# Minibinder variants against DecR

The binder covered a surface of the DNA-binding transcriptional activator DecR made up of an exposed β-strand edge, the largely nonpolar face of a neighboring helix, and the loops at either end of the strand. The third strand of the 72-residue minibinder paired with that edge, while its helix lay across the target's helix and reached the loop beyond the strand. All structures and binding outcomes here were predicted by computation, and none was measured in an experiment.

Target sequence: MDAIDKKILMLLQQDAKQNTKEIADKIGLSVSPTFERIKKLEQKQYIKNYVALLDPEKIGKSISVYCQVTLAVHSRELIDDFKQHILVLPEIMGCFHVSGNYDFLLKVAVNDMNEYQKFVIDKLSVIKGISNVQSSFVMEEIKNDFAYNL

Starting binder sequence: GEDEIDVTAEVPNYRLVASSGLTLILTTNMEKGIFEDPENLRRFKDMFALASELYPRLKALVARRKARAAAQ

Co-folded model of the target and the binder:
């Protein structure tokens, strides 16, 4: 991946709907080589997906909670079972196995506080091996960038 | 007043901390079958009702502090 490829990736992370001509102009190439570079970046999986970023407030997902989850025992079986449950729960937008005072960090998005209560009662509490959940309610999203600086 | 939120509530299995330092944290002991016991379920719902009352007040406080900082 060379300097031109990095510039293409930075432009696409800012606006992926700009056409190939617009990108070509910005990187100093004609349309055809620009298109071929983008196609190669996709084929090599430097670009994993194209997705829309949504405004949580406008779509009724205004409640964000970060959950610190601790398992009672750190067995492979309990960790694998936890992961399998997490993967199918649509309320969970992120799950990270972390080092420190807890085992997993979850990002949960819901419509209101009642939905979060139901999520804890009906969906988290049924997962084997959880000993503790600490729910930290987001007060303000100061910064949440998805664009990497290259 | 409204700017002075300092709540620590604790019952068996649950602890809620809310502070005008802009904290709202609910800690839940999640031993197996915790919500099958009616008393543990009731305590969770009571603690969560308190969190639900405090959360919009804390968010409003954040919004007011942010608006004040922008005006200066």
């Amino acid at each position: 991946m060379d300097a031109i490829d990095k510039k293409i990736l930075m432009l696409l992370q800012q606006d992926a709907k700009q056409n190939t001509k617009e990108i070509a102009d910005k990187i100093g190439l004609s349309v055809s080589p620009t298109f071929e570079r983008i196609k190669k970046l996709e084929q090599k999986q430097y670009i994993k997906n194209y997705v829309a970023l949504l405004d949580p407030e406008k779509i009724g997902k205004s409640i964000s909670v970060y959950c610190q989850v601790t398992l009672a025992v750190h067995s492979r079986e309990l960790i694998d079972d936890f992961k399998q449950h997490i993967l199918v729960l649509p309320e969970i937008m992120g799950c990270f196995h972390v080092s420190g005072n807890y085992d997993f960090l979850l990002k949960v998005a819901v419509n209101d506080m009642n939905e979060y209560q139901k999520f804890v009662i009906d969906k988290l509490s049924v997962i084997k091996g959880i000993s503790n959940v600490q729910s930290s309610f987001v007060m303000e999203e100061i910064k949440n960038d998805f664009a990497y600086n290259l | 007043g409204e700017d002075e939120i300092d709540v620590t509530a604790e019952v068996p299995n649950y602890r809620l901390v809310a502070s005008s330092g802009l904290t709202l944290i609910l800690t839940t002991n999640m031993e197996k079958g915790i919500f099958e016991d009616p008393e543990n379920l009731r305590r969770f719902k009571d603690m969560f009702a308190l969190a639900s009352e405090l959360y919009p007040r804390l968010k409003a406080l954040v919004a007011r502090r942010k608006a004040r900082a922008a005006a200066q």

Each trial edited the current lead, initially the starting binder, and was compared with it. Edited residues always belong to the binder.

## Trial 1: Leu22→Phe and Lys45→Thr

Leu22→Phe with Lys45→Thr ranked about the same as the starting binder, which remained the current lead. On the pairing strand, Leu22 had only grazed target Met139, and phenylalanine found no lasting partner. In the helix, Lys45 had brushed target Gln117 and Ile121, while threonine reached only Gln117. Binder Tyr55 also lost its contacts with target Val138, at no evident net cost.

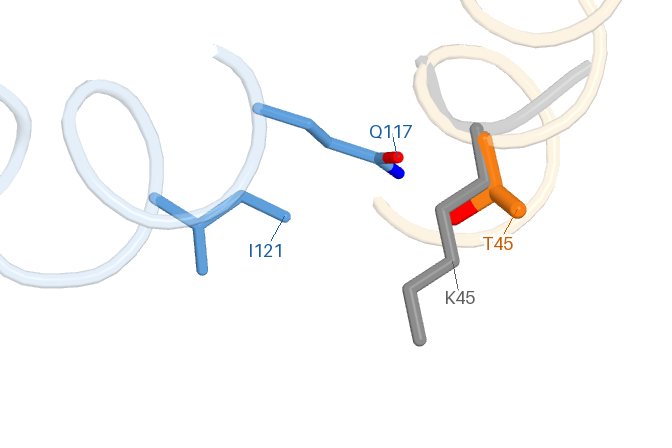
Lys45→Thr is shown with the old side chain in gray, the new one in orange, and target Gln117 and Ile121 in blue. These views use one predicted model apiece and draw its polar contacts as dashes; a bond that most other predictions lack is treated as absent in the text.

## Trial 2: Phe35→Thr and Lys45→Arg

Together, Phe35→Thr and Lys45→Arg gave a predicted gain, and both were carried forward. Loop residue Phe35 had rested against target Val120, Ile121 and Ser125, whereas threonine merely skimmed Ile121. Arg45 stayed at the fringe, near target Gln117. Meanwhile, binder Glu31 settled against target Ser131, and binder Ile34 against target Ser125. Removing the ring may have let the loop sit better, although neither edit was tested alone.

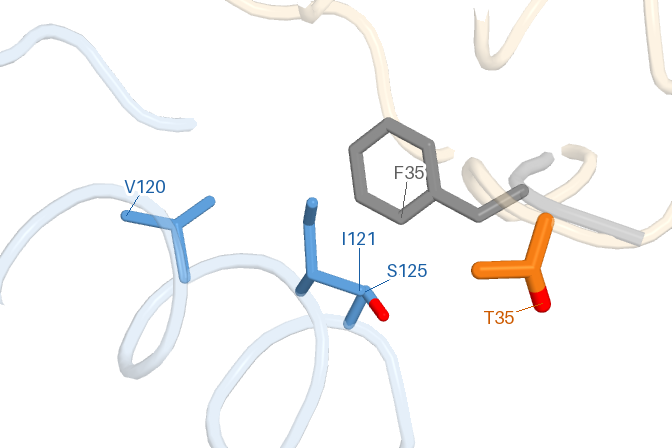
Phe35→Thr is shown with target Val120, Ile121 and Ser125.

## Trial 3: Leu24→Lys and Val62→Gly

The variant carrying Leu24→Lys and Val62→Gly ranked far worse and was dropped. Lys24 kept the strand's backbone hydrogen bond and side-chain contact with target Phe137, but lost leucine's contact with target Met139. In the helix, Gly62 gave up valine's contact with target Glu140. A charge beside nonpolar side chains and a flexible glycine within a helix could each have contributed.

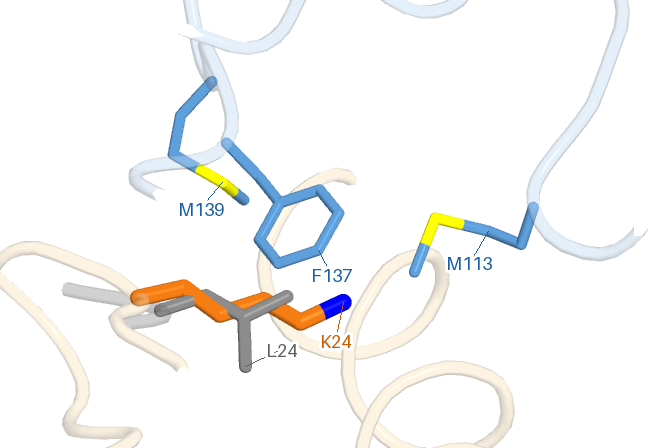
Leu24→Lys is shown with target Met113, Phe137 and Met139.

## Trial 4: Glu31→His and Tyr55→Gly

Glu31→His and Tyr55→Gly brought a predicted loss, so the current lead stood. From the binder's helix, Tyr55 had touched target Ile63, Met113, Phe137 and Met139 and hydrogen-bonded to the backbone of target Val138. Glycine did none of this. In the loop, His31 lost the backbone hydrogen bond to target Ser131. Vacating the nonpolar patch was a plausible cause, but its effect could not be separated from that of the loop edit.

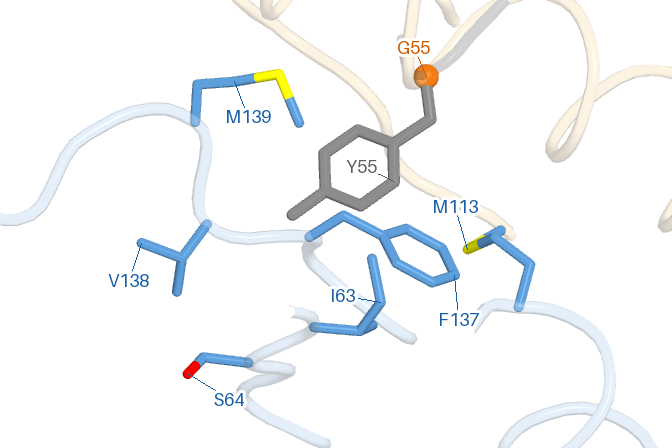
Tyr55→Gly is shown with target Ile63, Met113, Phe137, Val138 and Met139.

## Trial 5: Ile25→Val and Leu26→Ala

The ranking hardly moved with Ile25→Val and Leu26→Ala, and neither was kept. Val25 still met target Gln134 and also reached Ser136, while Ala26 preserved the backbone hydrogen bond to target Ser135. Strands pair through their main chains, which may explain why smaller side chains were tolerated here.

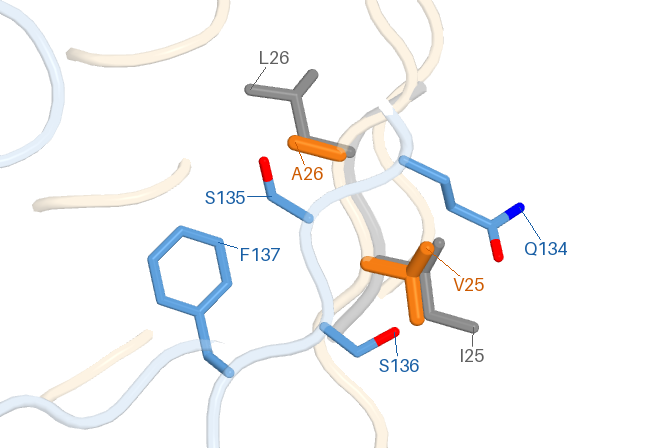
Leu26→Ala and Ile25→Val are shown with target Gln134, Ser135, Ser136 and Phe137.

## Trial 6: Ile34→Phe and Lys66→Tyr

Combining Ile34→Phe with Lys66→Tyr produced a large predicted loss, and the pair was discarded. Phe34 leaned on target Ser125, as isoleucine had. Near the end of the helix, Tyr66 replaced lysine's salt bridge to target Glu140 with a hydrogen bond and side-chain packing. Losing the charge pair may have been costly, or the loop may have accommodated a rigid ring poorly.

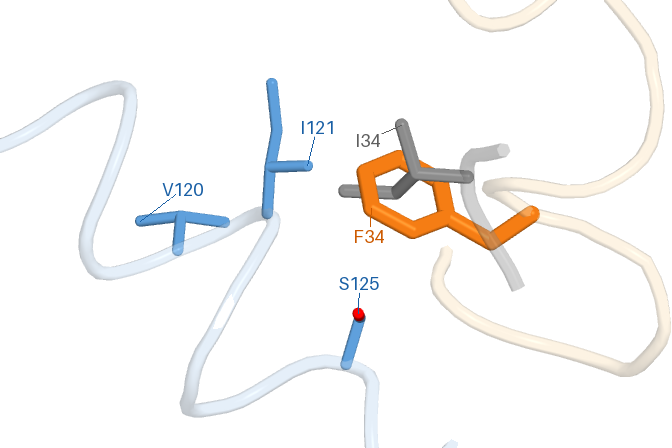
Ile34→Phe is shown with target Val120, Ile121 and Ser125.

## Trial 7: Met30→Tyr and Ile34→His

With Met30→Tyr and Ile34→His, the design ranked far worse than the current lead and was set aside. Tyr30 retained methionine's contacts with target Ser125, Ile130 and Val133, added packing against Ser131 and Asn132, and hydrogen-bonded to Ser125. His34, in the same loop, lost touch with target Ser125, and binder Glu31 no longer lay against target Ser131. The tyrosine may have won its extra contacts at the expense of the surrounding loop, though histidine could also have been responsible.

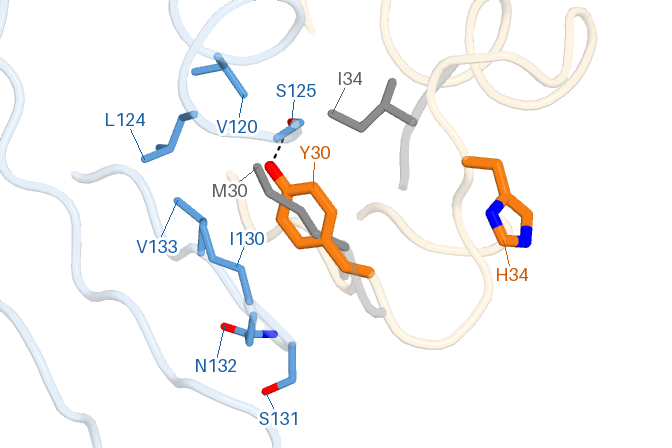
Met30→Tyr and Ile34→His are shown with target Ser125, Ile130, Ser131, Asn132 and Val133.

## Trial 8: Val62→Leu

The single edit Val62→Leu ranked better and became part of the current lead. Valine had touched only target Glu140, while leucine reached Met139 as well. Its longer nonpolar side chain probably covered more of this target loop. Leucine also generally suits a helix better than β-branched valine does.

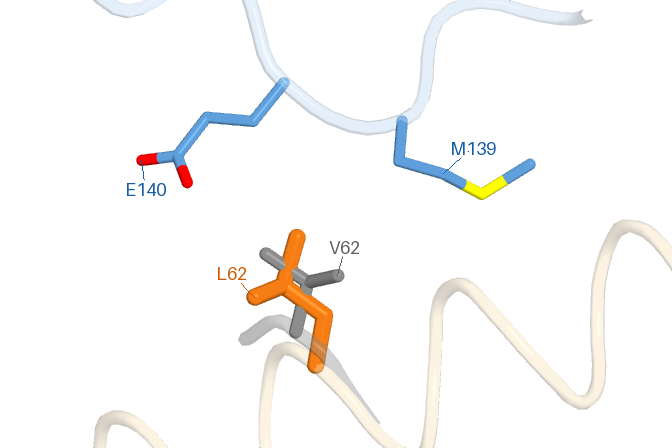
Val62→Leu is shown with target Met139 and Glu140.

## Trial 9: Met30→Gln and Arg45→Tyr

Met30→Gln plus Arg45→Tyr resulted in a predicted loss and was not retained. Gln30 held the backbone hydrogen bond to target Ser131 but lost the contacts that methionine made with target Leu124 and Val133. Tyr45 sat more firmly against target Gln117 than arginine had. A polar amide is a poor match for leucine and valine, making position 30 the likelier source of the loss, although it was not isolated.

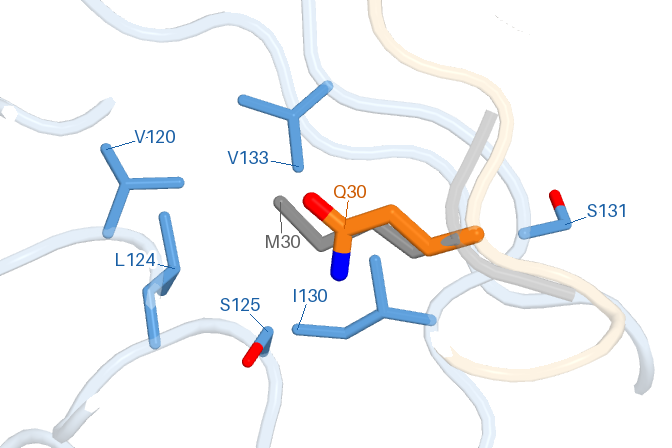
Met30→Gln is shown with target Leu124, Ser125, Ile130, Ser131 and Val133.

## Trial 10: Leu24→Tyr

On its own, Leu24→Tyr ranked worse, so leucine stayed. Tyrosine made the same backbone hydrogen bond and touched the same target residues, Phe137 and Met139. Around it, however, binder Phe48 lost contact with target Phe137, and binder Tyr55 and Leu58 both came away from target Met139. The larger ring appeared to crowd the cluster where the binder's strand and helix met the target.

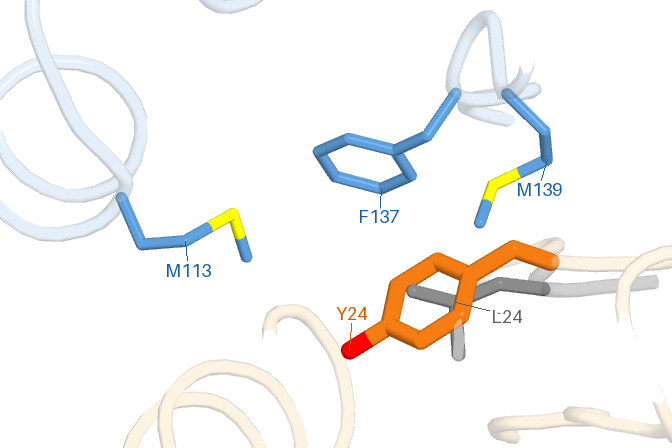
Leu24→Tyr is shown with target Met113, Phe137 and Met139.

## Trial 11: Thr27→Ser and Phe48→His

Thr27→Ser and Phe48→His left the ranking essentially unchanged and were not adopted. Position 27 made only glancing contact with the target strand in either form. In the helix, His48 stayed against target Met113 and Gln117 but lost phenylalanine's contacts with Tyr116 and Phe137. This suggested that the phenyl ring was not essential there.

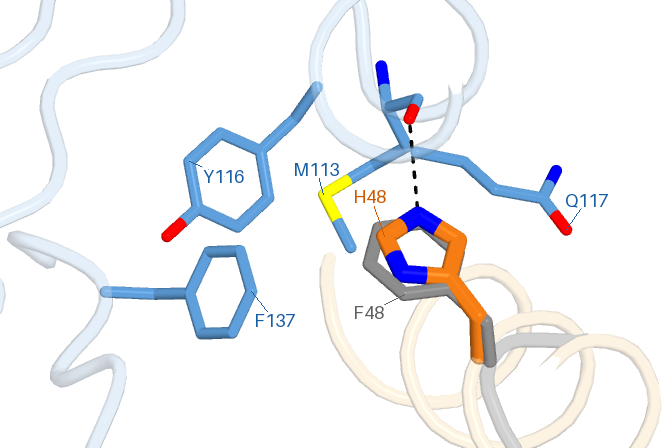
Phe48→His is shown with target Met113, Tyr116, Gln117 and Phe137.

## Trial 12: Thr35→Tyr and Lys59→Trp

Introducing Thr35→Tyr and Lys59→Trp led to a large predicted loss, leaving the current lead in place. Tyr35 exchanged a faint contact with target Ile121 for faint ones with Ser125 and Val126. In the helix, Trp59 still touched target Met139 but lacked lysine's hydrogen bond to its backbone, and binder Leu24 lost contact with that methionine. Either bulky ring could have disturbed the local fit.

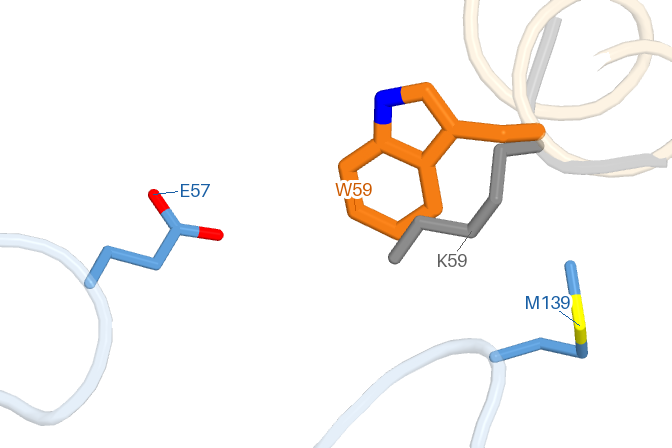
Lys59→Trp is shown with target Glu57 and Met139.

## Trial 13: Arg42→Lys and Leu62→Val

The pair Arg42→Lys and Leu62→Val ranked worse and was dropped. Helix position 42 had no persistent target contact with either side chain. Val62 kept target Glu140 but no longer reached Met139, and binder Lys59 lost its hydrogen bond to that methionine's backbone. The result mirrored trial 8 and supported a preference for leucine at position 62.

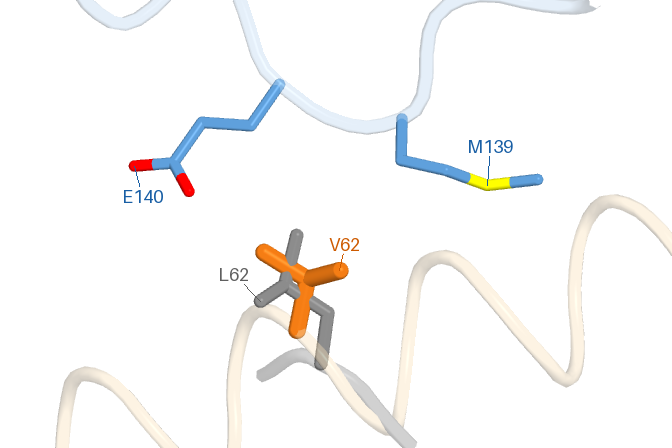
Leu62→Val is shown with target Met139 and Glu140.

## Trial 14: Ser19→Thr and Phe48→Met

Ser19→Thr and Phe48→Met yielded a predicted gain, and both entered the current lead. Position 19, on the second strand, made no stable target contact before or after. Met48 kept the contacts with target Met113, Tyr116 and Gln117 while giving up Phe137. Elsewhere, binder Leu41 gained contact with target Ile121, and binder Ile25 with target Ser136. Flexible methionine may have let the two helices fit more closely, although an indirect effect of strand-favoring Thr19 could not be excluded.

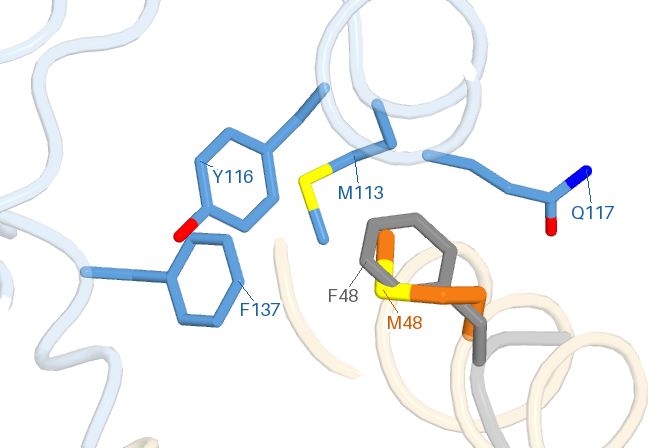
Phe48→Met is shown with target Met113, Tyr116, Gln117 and Phe137.

## Trial 15: Ile25→Thr and Arg45→Lys

After Ile25→Thr and Arg45→Lys, the design ranked about level with the current lead and did not replace it. Thr25 kept target Ser136 but lost Gln134, while Lys45 lay more firmly against target Gln117 and Ile121. Both positions seemed permissive, in keeping with trials 1 and 5, though small opposing effects may have canceled.

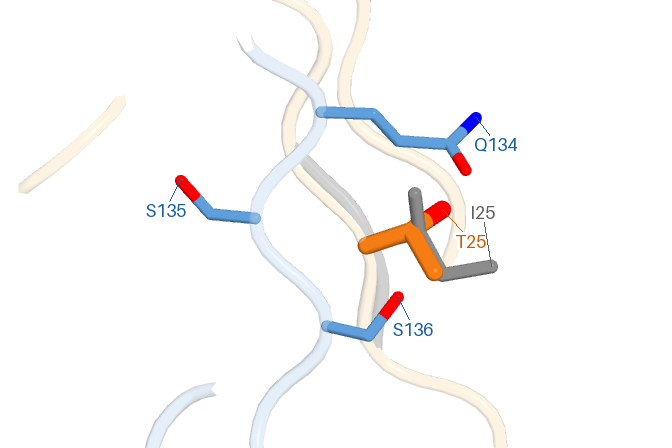
Ile25→Thr is shown with target Gln134, Ser135 and Ser136.

## Trial 16: Thr28→Arg

Thr28→Arg alone caused a large predicted loss and was rejected. The strand's backbone hydrogen bond to target Val133 survived, but the following loop loosened. Binder Met30 lost target Val133, and binder Glu31 lost both its backbone hydrogen bond and its packing with target Ser131. A long, charged side chain probably could not fit this partly nonpolar spot without displacing the loop.

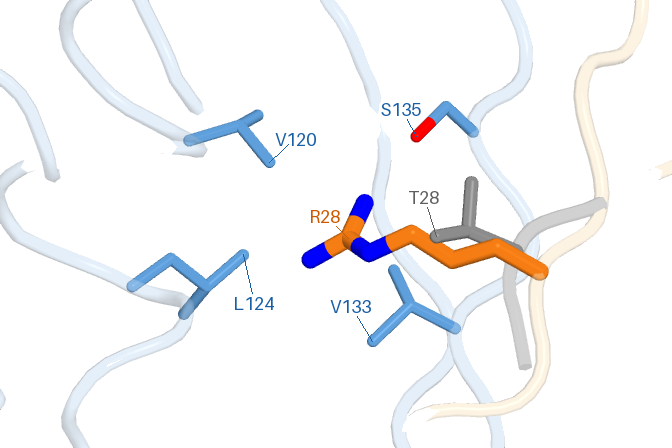
Thr28→Arg is shown with target Val120, Leu124, Val133 and Ser135.

## Trial 17: Glu31→Lys and Ser52→Lys

Glu31→Lys with Ser52→Lys made no appreciable difference to the ranking, and the current lead was kept. Despite the charge reversal, Lys31 preserved the backbone hydrogen bond and packing with target Ser131, suggesting that charge mattered little there. In the helix, Lys52 stayed against target Met113 and added a hydrogen bond to target Asn114, with no evident net benefit.

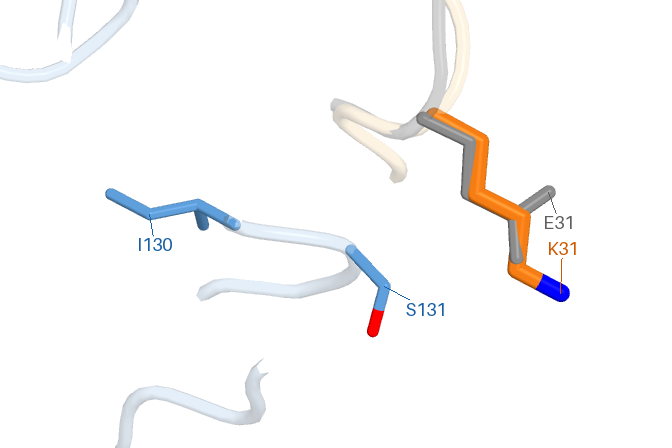
Glu31→Lys is shown with target Ile130 and Ser131.

## The resulting design

The best design came from trial 14 and carried Ser19→Thr, Phe35→Thr, Lys45→Arg, Phe48→Met and Val62→Leu. It ranked far better than the starting binder, and its interface was predicted with confidence.

Final binder sequence: GEDEIDVTAEVPNYRLVATSGLTLILTTNMEKGITEDPENLRRFRDMMALASELYPRLKALLARRKARAAAQ

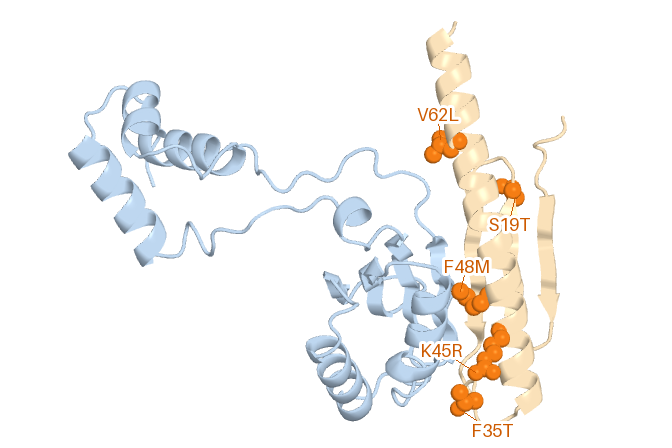
The whole final complex is shown with the target in pale blue, the binder in pale orange, and the side chains that differ from the start as orange spheres.

## What DecR wants from a binder

The predictions favored a binder that paired its backbone with the target's strand edge, through binder positions 24, 26, 28, 30 and 31. Side chains of moderate size suited this stretch: leucine at 24 against target Phe137 and Met139, compact threonine at 28, and flexible, nonpolar methionine at 30 against target Ile130 and Val133.

Along the binder's helix, the favored design placed Leu41, Phe44 and Met48 on the target helix. Binder Tyr55, Leu58, Lys59 and Leu62 gathered around target Met139 and Glu140, and binder Lys66 supplied a positive charge for that glutamate. Of these helix preferences, only leucine over valine at 62 was tested in isolation. Binder positions 22, 25, 26, 27, 45 and 52 appeared more tolerant of change.

The predictions disfavored tyrosine at binder position 24 and arginine at 28. Paired edits also cautioned against lysine at 24, glutamine at 30, glycine at 55 or 62, and aromatic rings at 30, 34, 35, 59 or 66. Overall, they favored side chains that filled the available space while leaving their neighbors' contacts intact.